Interviewer: What surface does this minibinder cover?

Designer: It covers two exposed strands and the neighbouring helices of an OmpA-like domain-containing protein from Mycobacterium heckeshornense. All structures and binding effects here are computed, not measured.

Interviewer: The target sequence is: MPLPTTHVFHHPFQPHPRGHRTLKQGGLIHREHPTHITVNGYSDNTGDDAVNVSLSDNRANSVADFLIAKGVTGDRITAKGMGAANPVAGNDTPEGRARNRRVEIVVS

The 70-residue starting binder is: EDIDGNKVKKITIFIPPEKFDGKSSYYAPAYIIIEADGKKYEAYAKLYVRYKNGKFPYEIPEEISAKEIQ

A model of the two together, with the target as the first chain:
Amino acid sequence: MPLPTTHVFHHPFQPHPRGHRTLKQGGLIHREHPTHITVNGYSDNTGDDAVNVSLSDNRANSVADFLIAKGVTGDRITAKGMGAANPVAGNDTPEGRARNRRVEIVVS
Amino acid sequence: EDIDGNKVKKITIFIPPEKFDGKSSYYAPAYIIIEADGKKYEAYAKLYVRYKNGKFPYEIPEEISAKEIQ
């Protein structure tokens, strides 16, 4: 599925969309059981490897810093930049590269 | 009807390229996949990106409205 980035900012507000459900961030942050949160940042494969690791590390740490600020205890969260590792789509198209530019928040 | 946060296993946030002007805060449009309780959901959101000491902390919305995808 392509990433329709421009549509996010131009969609009209719909307070009760059919079929939508709400994830409240407090439910992720204040879980009933002790969990660990791993935040992995990724880049596409363009550019230098060291730059891609730094870029992806900034992505991962930015999300982790936010979660810590909202109440996740720092010892329950690990953040790492993975560079261009683990592509989820081909890097030979703009669409595939857009899917590879991501942060994954994994709860265990 | 809420997604049970205790059942969330993975959230993937697809982010456009960062602005590296070093001096701006901005909203990054994001496409989000949520995996919870054996189901997948898609959402569109704005992440506020604040430049601070060479970092770009992302602010995730307090509520994410997501649609189950098949």

Each step edits the template, the best binder so far. What does P57->G do?

Designer: It is expected to enhance affinity, and joins the template. Either residue, in the binder's fourth strand, only grazes target S62. However, binder F56 moves its backbone hydrogen bond from target S62 to N58, binder Y58 takes over S62, and binder K55 loses its salt bridge to target D65. Removing proline's constraint may let the strand settle.

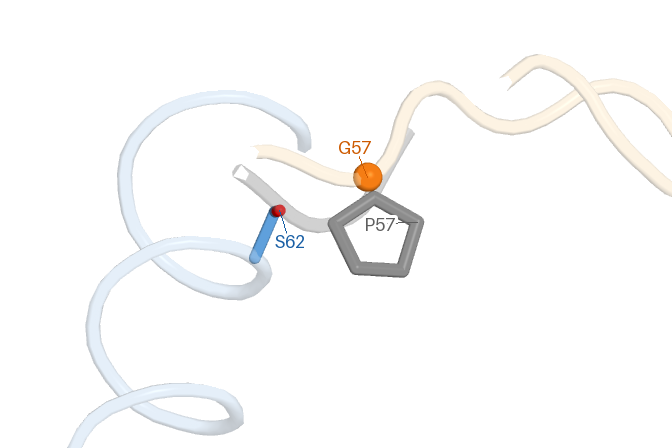
P57->G beside target S62, with the old side chain gray, the new orange and target residues blue. In every panel, a dashed line is a polar contact in that particular model; the discussion ignores those that don't recur across predictions.

Interviewer: And S65->K?

Designer: Predicted affinity is about the same, so the template stays. Both side chains, in the fifth strand, merely brush the target around R21.

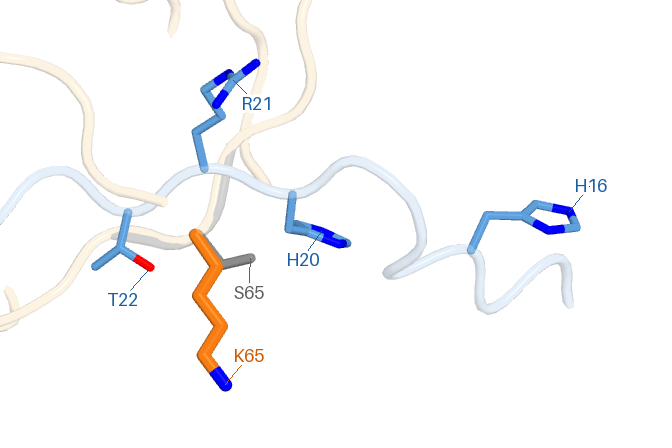
S65->K with target H16, H20, R21 and T22.

Interviewer: What about N6->W, P29->F and I64->T together?

Designer: They underperform badly in silico. Binder W6 trades hydrogen bonds with target R31 and E32 for contact with L23, binder F29 reaches target P4 and T6, and binder T64 loses backbone pairing with target L23. The binder shifts position, and no single edit can be blamed.

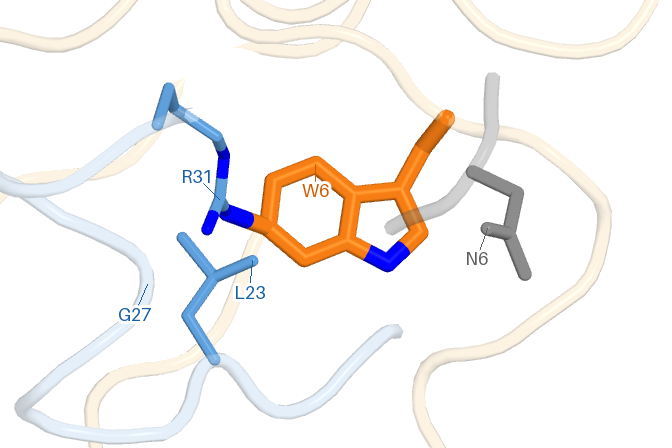
N6->W with target L23, G27 and R31, the old binder overlaid on the new pose.

Interviewer: How does E62->A fare?

Designer: It is predicted to bind far more weakly. This loop residue keeps its backbone bond to target Q25 but loses its salt bridge to K70. Elsewhere, binder D2 and I3 lose their bonds to target K24 and T22.

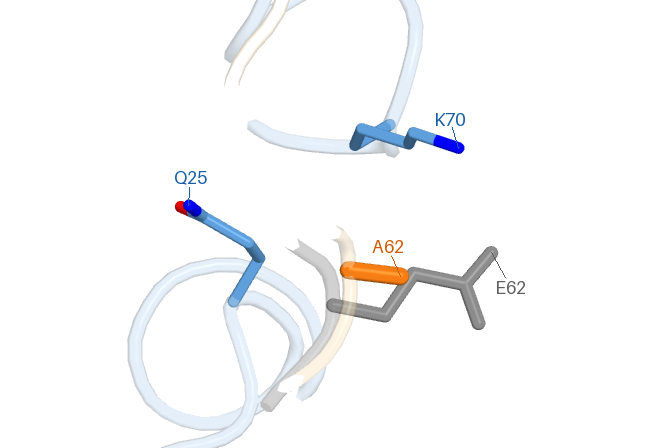
E62->A with target Q25 and K70.

Interviewer: And T12->D, Y41->R and P61->S?

Designer: Predicted affinity is much lower. In the template, T12 rests against target R102, binder Y41 skims target R21, and binder P61's backbone bonds to target Q25. The variant cannot be placed reliably, so contacts cannot explain the drop.

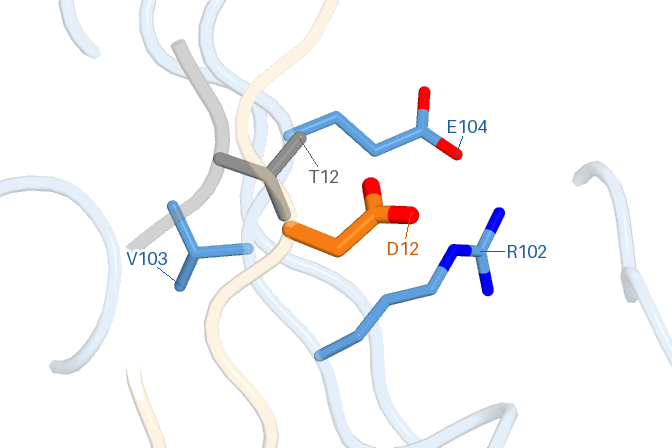
T12->D with target R102, V103 and E104.

Interviewer: What comes of Y44->R?

Designer: It is predicted to be harmless, without gain. The third-strand tyrosine touches target P4 while arginine finds no lasting partner, suggesting that contact is dispensable.

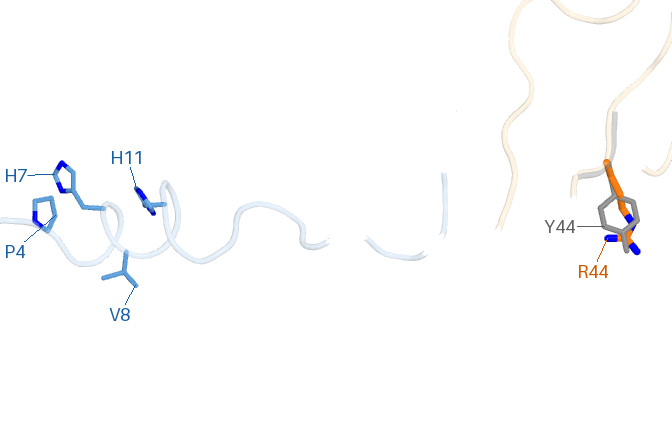
Y44->R with target P4, H7, V8 and H11.

Interviewer: What about G5->P, F20->Y and S65->K?

Designer: The combination outperforms the template in silico, and all three carry forward. Binder P5 keeps the loop's backbone bond to target R31 and now nestles against helix residues G27 and L28. Binder position 20 has no stable contact either way, and K65 remains marginal. Proline's rigid, nonpolar ring is a plausible cause, but this step does not isolate it.

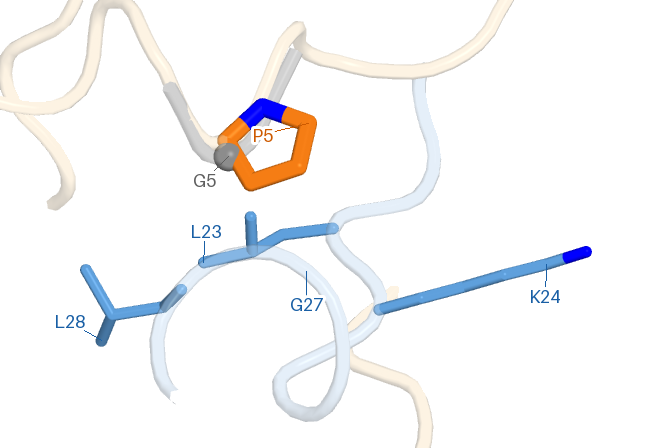
G5->P with target L23, K24, G27 and L28.

Interviewer: What does E62->A do on this template?

Designer: Predicted affinity hardly changes. The bridge to target K70 disappears again, but binder D2 and I3 keep their bonds. Perhaps this template holds its N-terminal loop more securely and can spare the bridge.

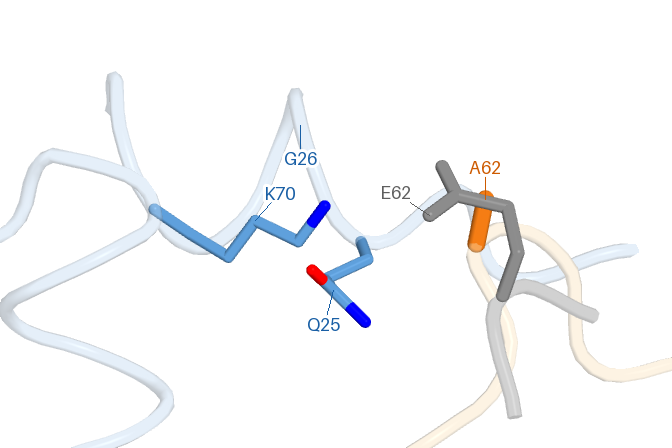
E62->A with target Q25, G26 and K70.

Interviewer: And E1->Y, E62->T and E68->Q?

Designer: They match the template in silico and are not kept. Binder Y1 eases away from target R21, binder T62 lacks the bridge to target K70, and binder Q68 loses backbone pairing with target G19. None of these contacts seems essential here.

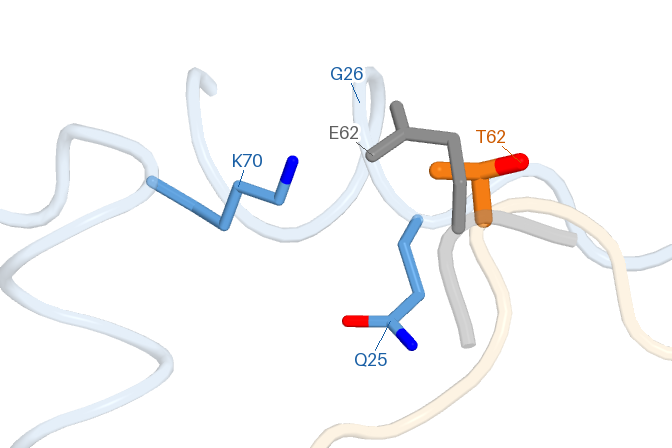
E62->T with target Q25, G26 and K70.

Interviewer: How about E62->N?

Designer: It is expected to leave affinity about level. Asparagine replaces the salt bridge to target K70 with a hydrogen bond, and the backbone still pairs with target Q25.

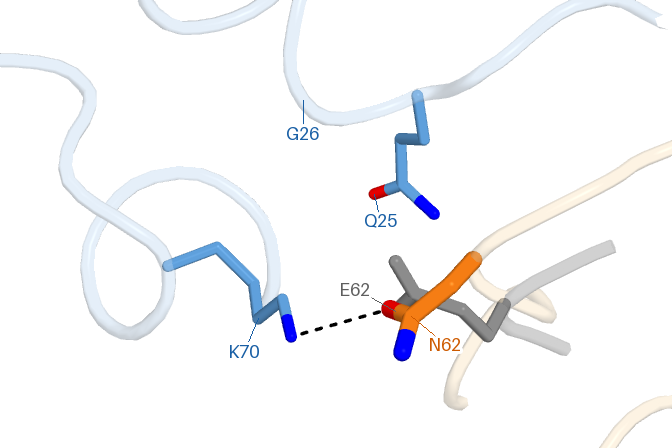
E62->N with target Q25, G26 and K70.

Interviewer: And E1->N?

Designer: This is predicted to be neutral. Either terminal residue lies against target R21, so the negative charge appears unnecessary.

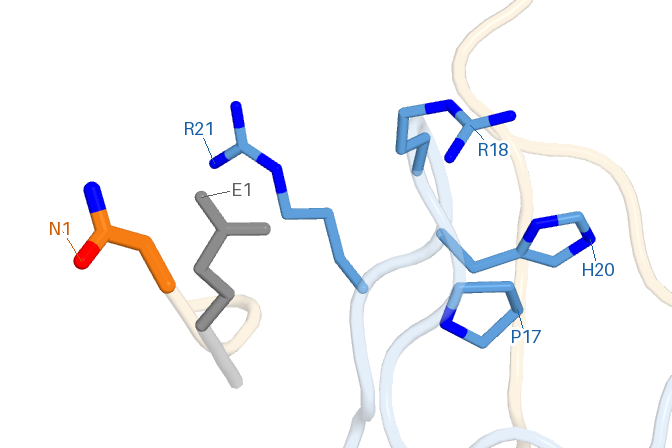
E1->N with target P17, R18, H20 and R21.

Interviewer: What happens with N6->L, K55->H and G57->H?

Designer: They are expected to reduce affinity. Binder L6 adds packing against target R31, but binder H55 largely lets go of target N58, and binder H57 only brushes target S62. Binder I15 also loses contact with target R101 and V103. Those losses may matter, though the responsible edit is unclear.

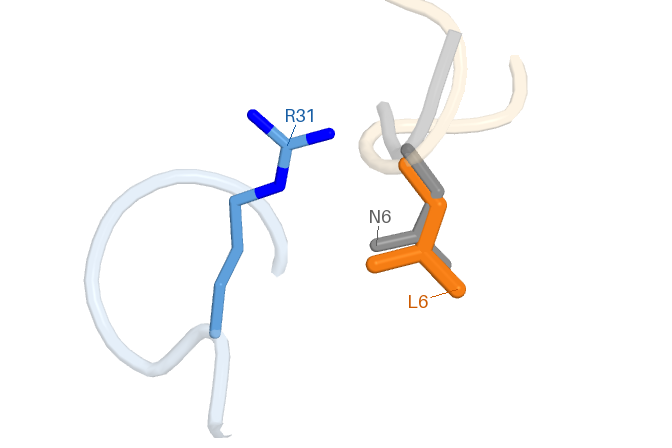
N6->L with target R31.

Interviewer: And F56->Y, E62->R and K65->V?

Designer: The variant is predicted to bind about as tightly, so the template stands. Binder Y56 retains the backbone bond to target N58, and binder V65 meets target H20. Even with its charge reversed and its bridge gone, binder position 62 still pairs with target Q25.

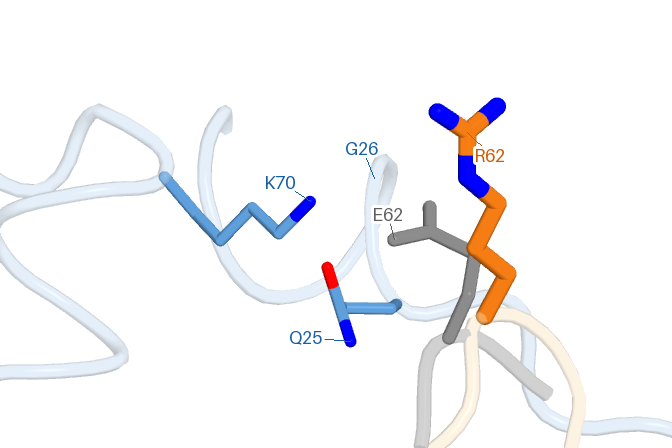
E62->R with target Q25, G26 and K70.

Interviewer: What does I15->E do?

Designer: It is predicted to be harmful. Isoleucine, just past the binder's first strand, sits among target R59, R101, R102 and V103. Glutamate keeps the backbone bond to target R101, adds a salt bridge there and touches A98, but leaves the others. Binder F56 and Y58 also lose their bonds to the target helix. Arginines have long nonpolar stems, so this site probably rewards hydrophobic packing over an opposite charge.

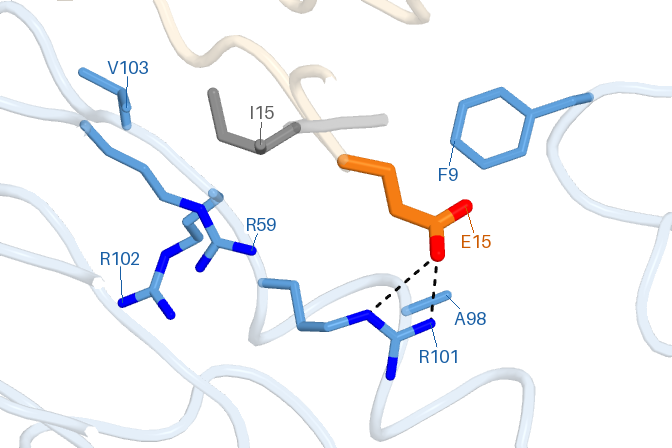
I15->E with target F9, R59, A98, R101, R102 and V103.

Interviewer: How about E63->K, A66->K and K67->W?

Designer: Predicted affinity is lower. In the fifth strand, K63 keeps contact with target T22 and K24, binder K66 adds packing against target R21, and binder W67 leaves target H20 for P15 and P17. Binder I3 loses its packing with target T22. Added positive charge near target R21 and K24 could be unfavourable, but the edits are not separated.

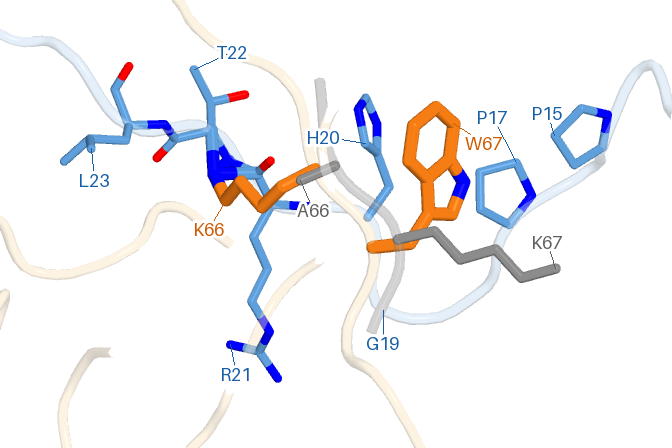
A66->K and K67->W with target P15, P17, H20, R21 and T22.

Interviewer: And G57->S?

Designer: It performs comparably in silico, and glycine stays. Serine, too, only skims target S62, which suggests that the earlier gain comes from removing proline rather than from glycine itself.

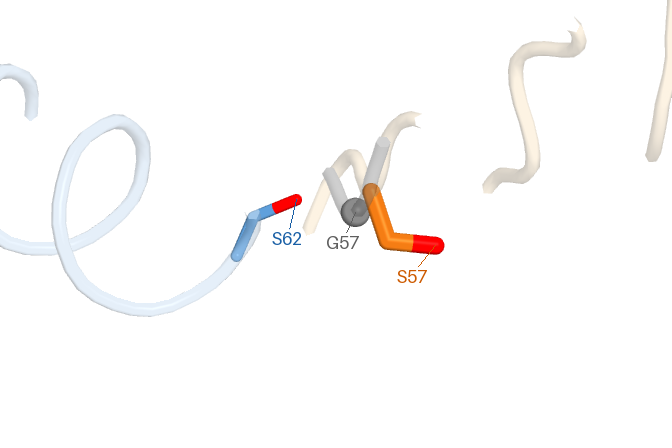
G57->S with target S62.

Interviewer: What about P5->T, Y31->W and E68->L?

Designer: They are predicted to be harmless, but are not adopted. Binder T5 gives up target L28 yet still touches G27 and hydrogen-bonds to its backbone, possibly compensating. Binder W31 has no persistent partner, and binder L68 preserves backbone pairing with target G19.

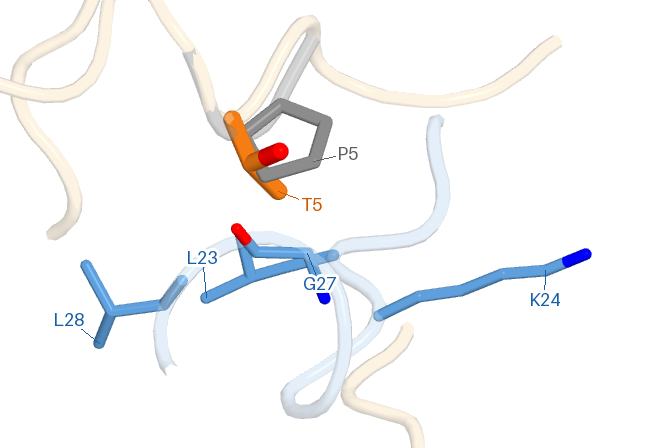
P5->T with target L23, K24, G27 and L28.

Interviewer: And P5->D, N6->Y and Y58->N?

Designer: This step is expected to reduce affinity sharply. Binder D5 and Y6 keep their backbone bonds to target R31, and binder N58 still hydrogen-bonds to target S62. However, binder D5 loses target L28, binder V8 loses target L23 and L28, and binder I15 loses packing against target R101. Poorer hydrophobic coverage may be the cause, though any of the edits could contribute.

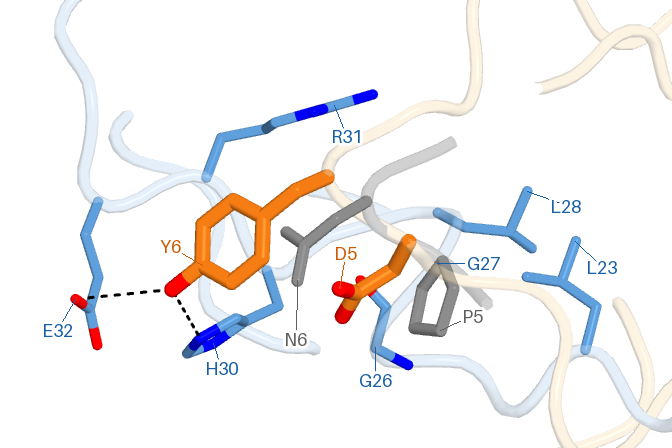
P5->D and N6->Y with target L23, G27, L28, R31 and E32.

Interviewer: Which design is best overall?

Designer: The one carrying G5->P, F20->Y, P57->G and S65->K, which is predicted to bind far more tightly than the start. Its sequence is: EDIDPNKVKKITIFIPPEKYDGKSSYYAPAYIIIEADGKKYEAYAKLYVRYKNGKFGYEIPEEIKAKEIQ

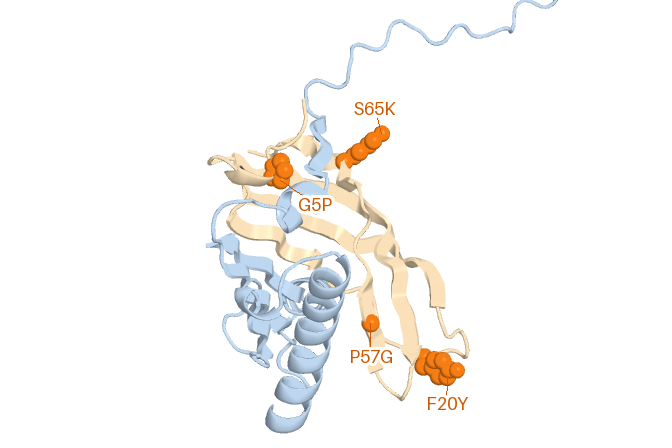
The final complex, target pale blue and binder pale orange, with side chains that differ from the start as orange spheres.

Interviewer: So what does this target want from a binder?

Designer: The predictions favor backbone pairing along both exposed strands. Binder K9, I11, I13 and I15 pair with target V107, I105, V103 and R101, while binder E62, I64, A66 and E68 pair with target Q25, L23, R21 and G19.

Among side chains, the clearest preference is for hydrophobic isoleucine over glutamate at binder position 15, despite the surrounding arginines. In the model, nonpolar binder I3, V8 and I34 cover target L23, and binder I60 meets target F66, although no edit tests these directly. Proline or threonine seems to suit binder position 5, beside target G27, and glycine or serine suits position 57. Binder positions 1, 44 and 65 look permissive, as does 62, though only on the later template.

The predictions argue against proline at binder position 57 and against trading packing for a salt bridge at 15. More tentatively, they disfavor uncovering target L23 and L28, adding lysines beside target R21 and K24, and placing bulky hydrophobic residues at binder position 6, since that evidence comes only from combined edits.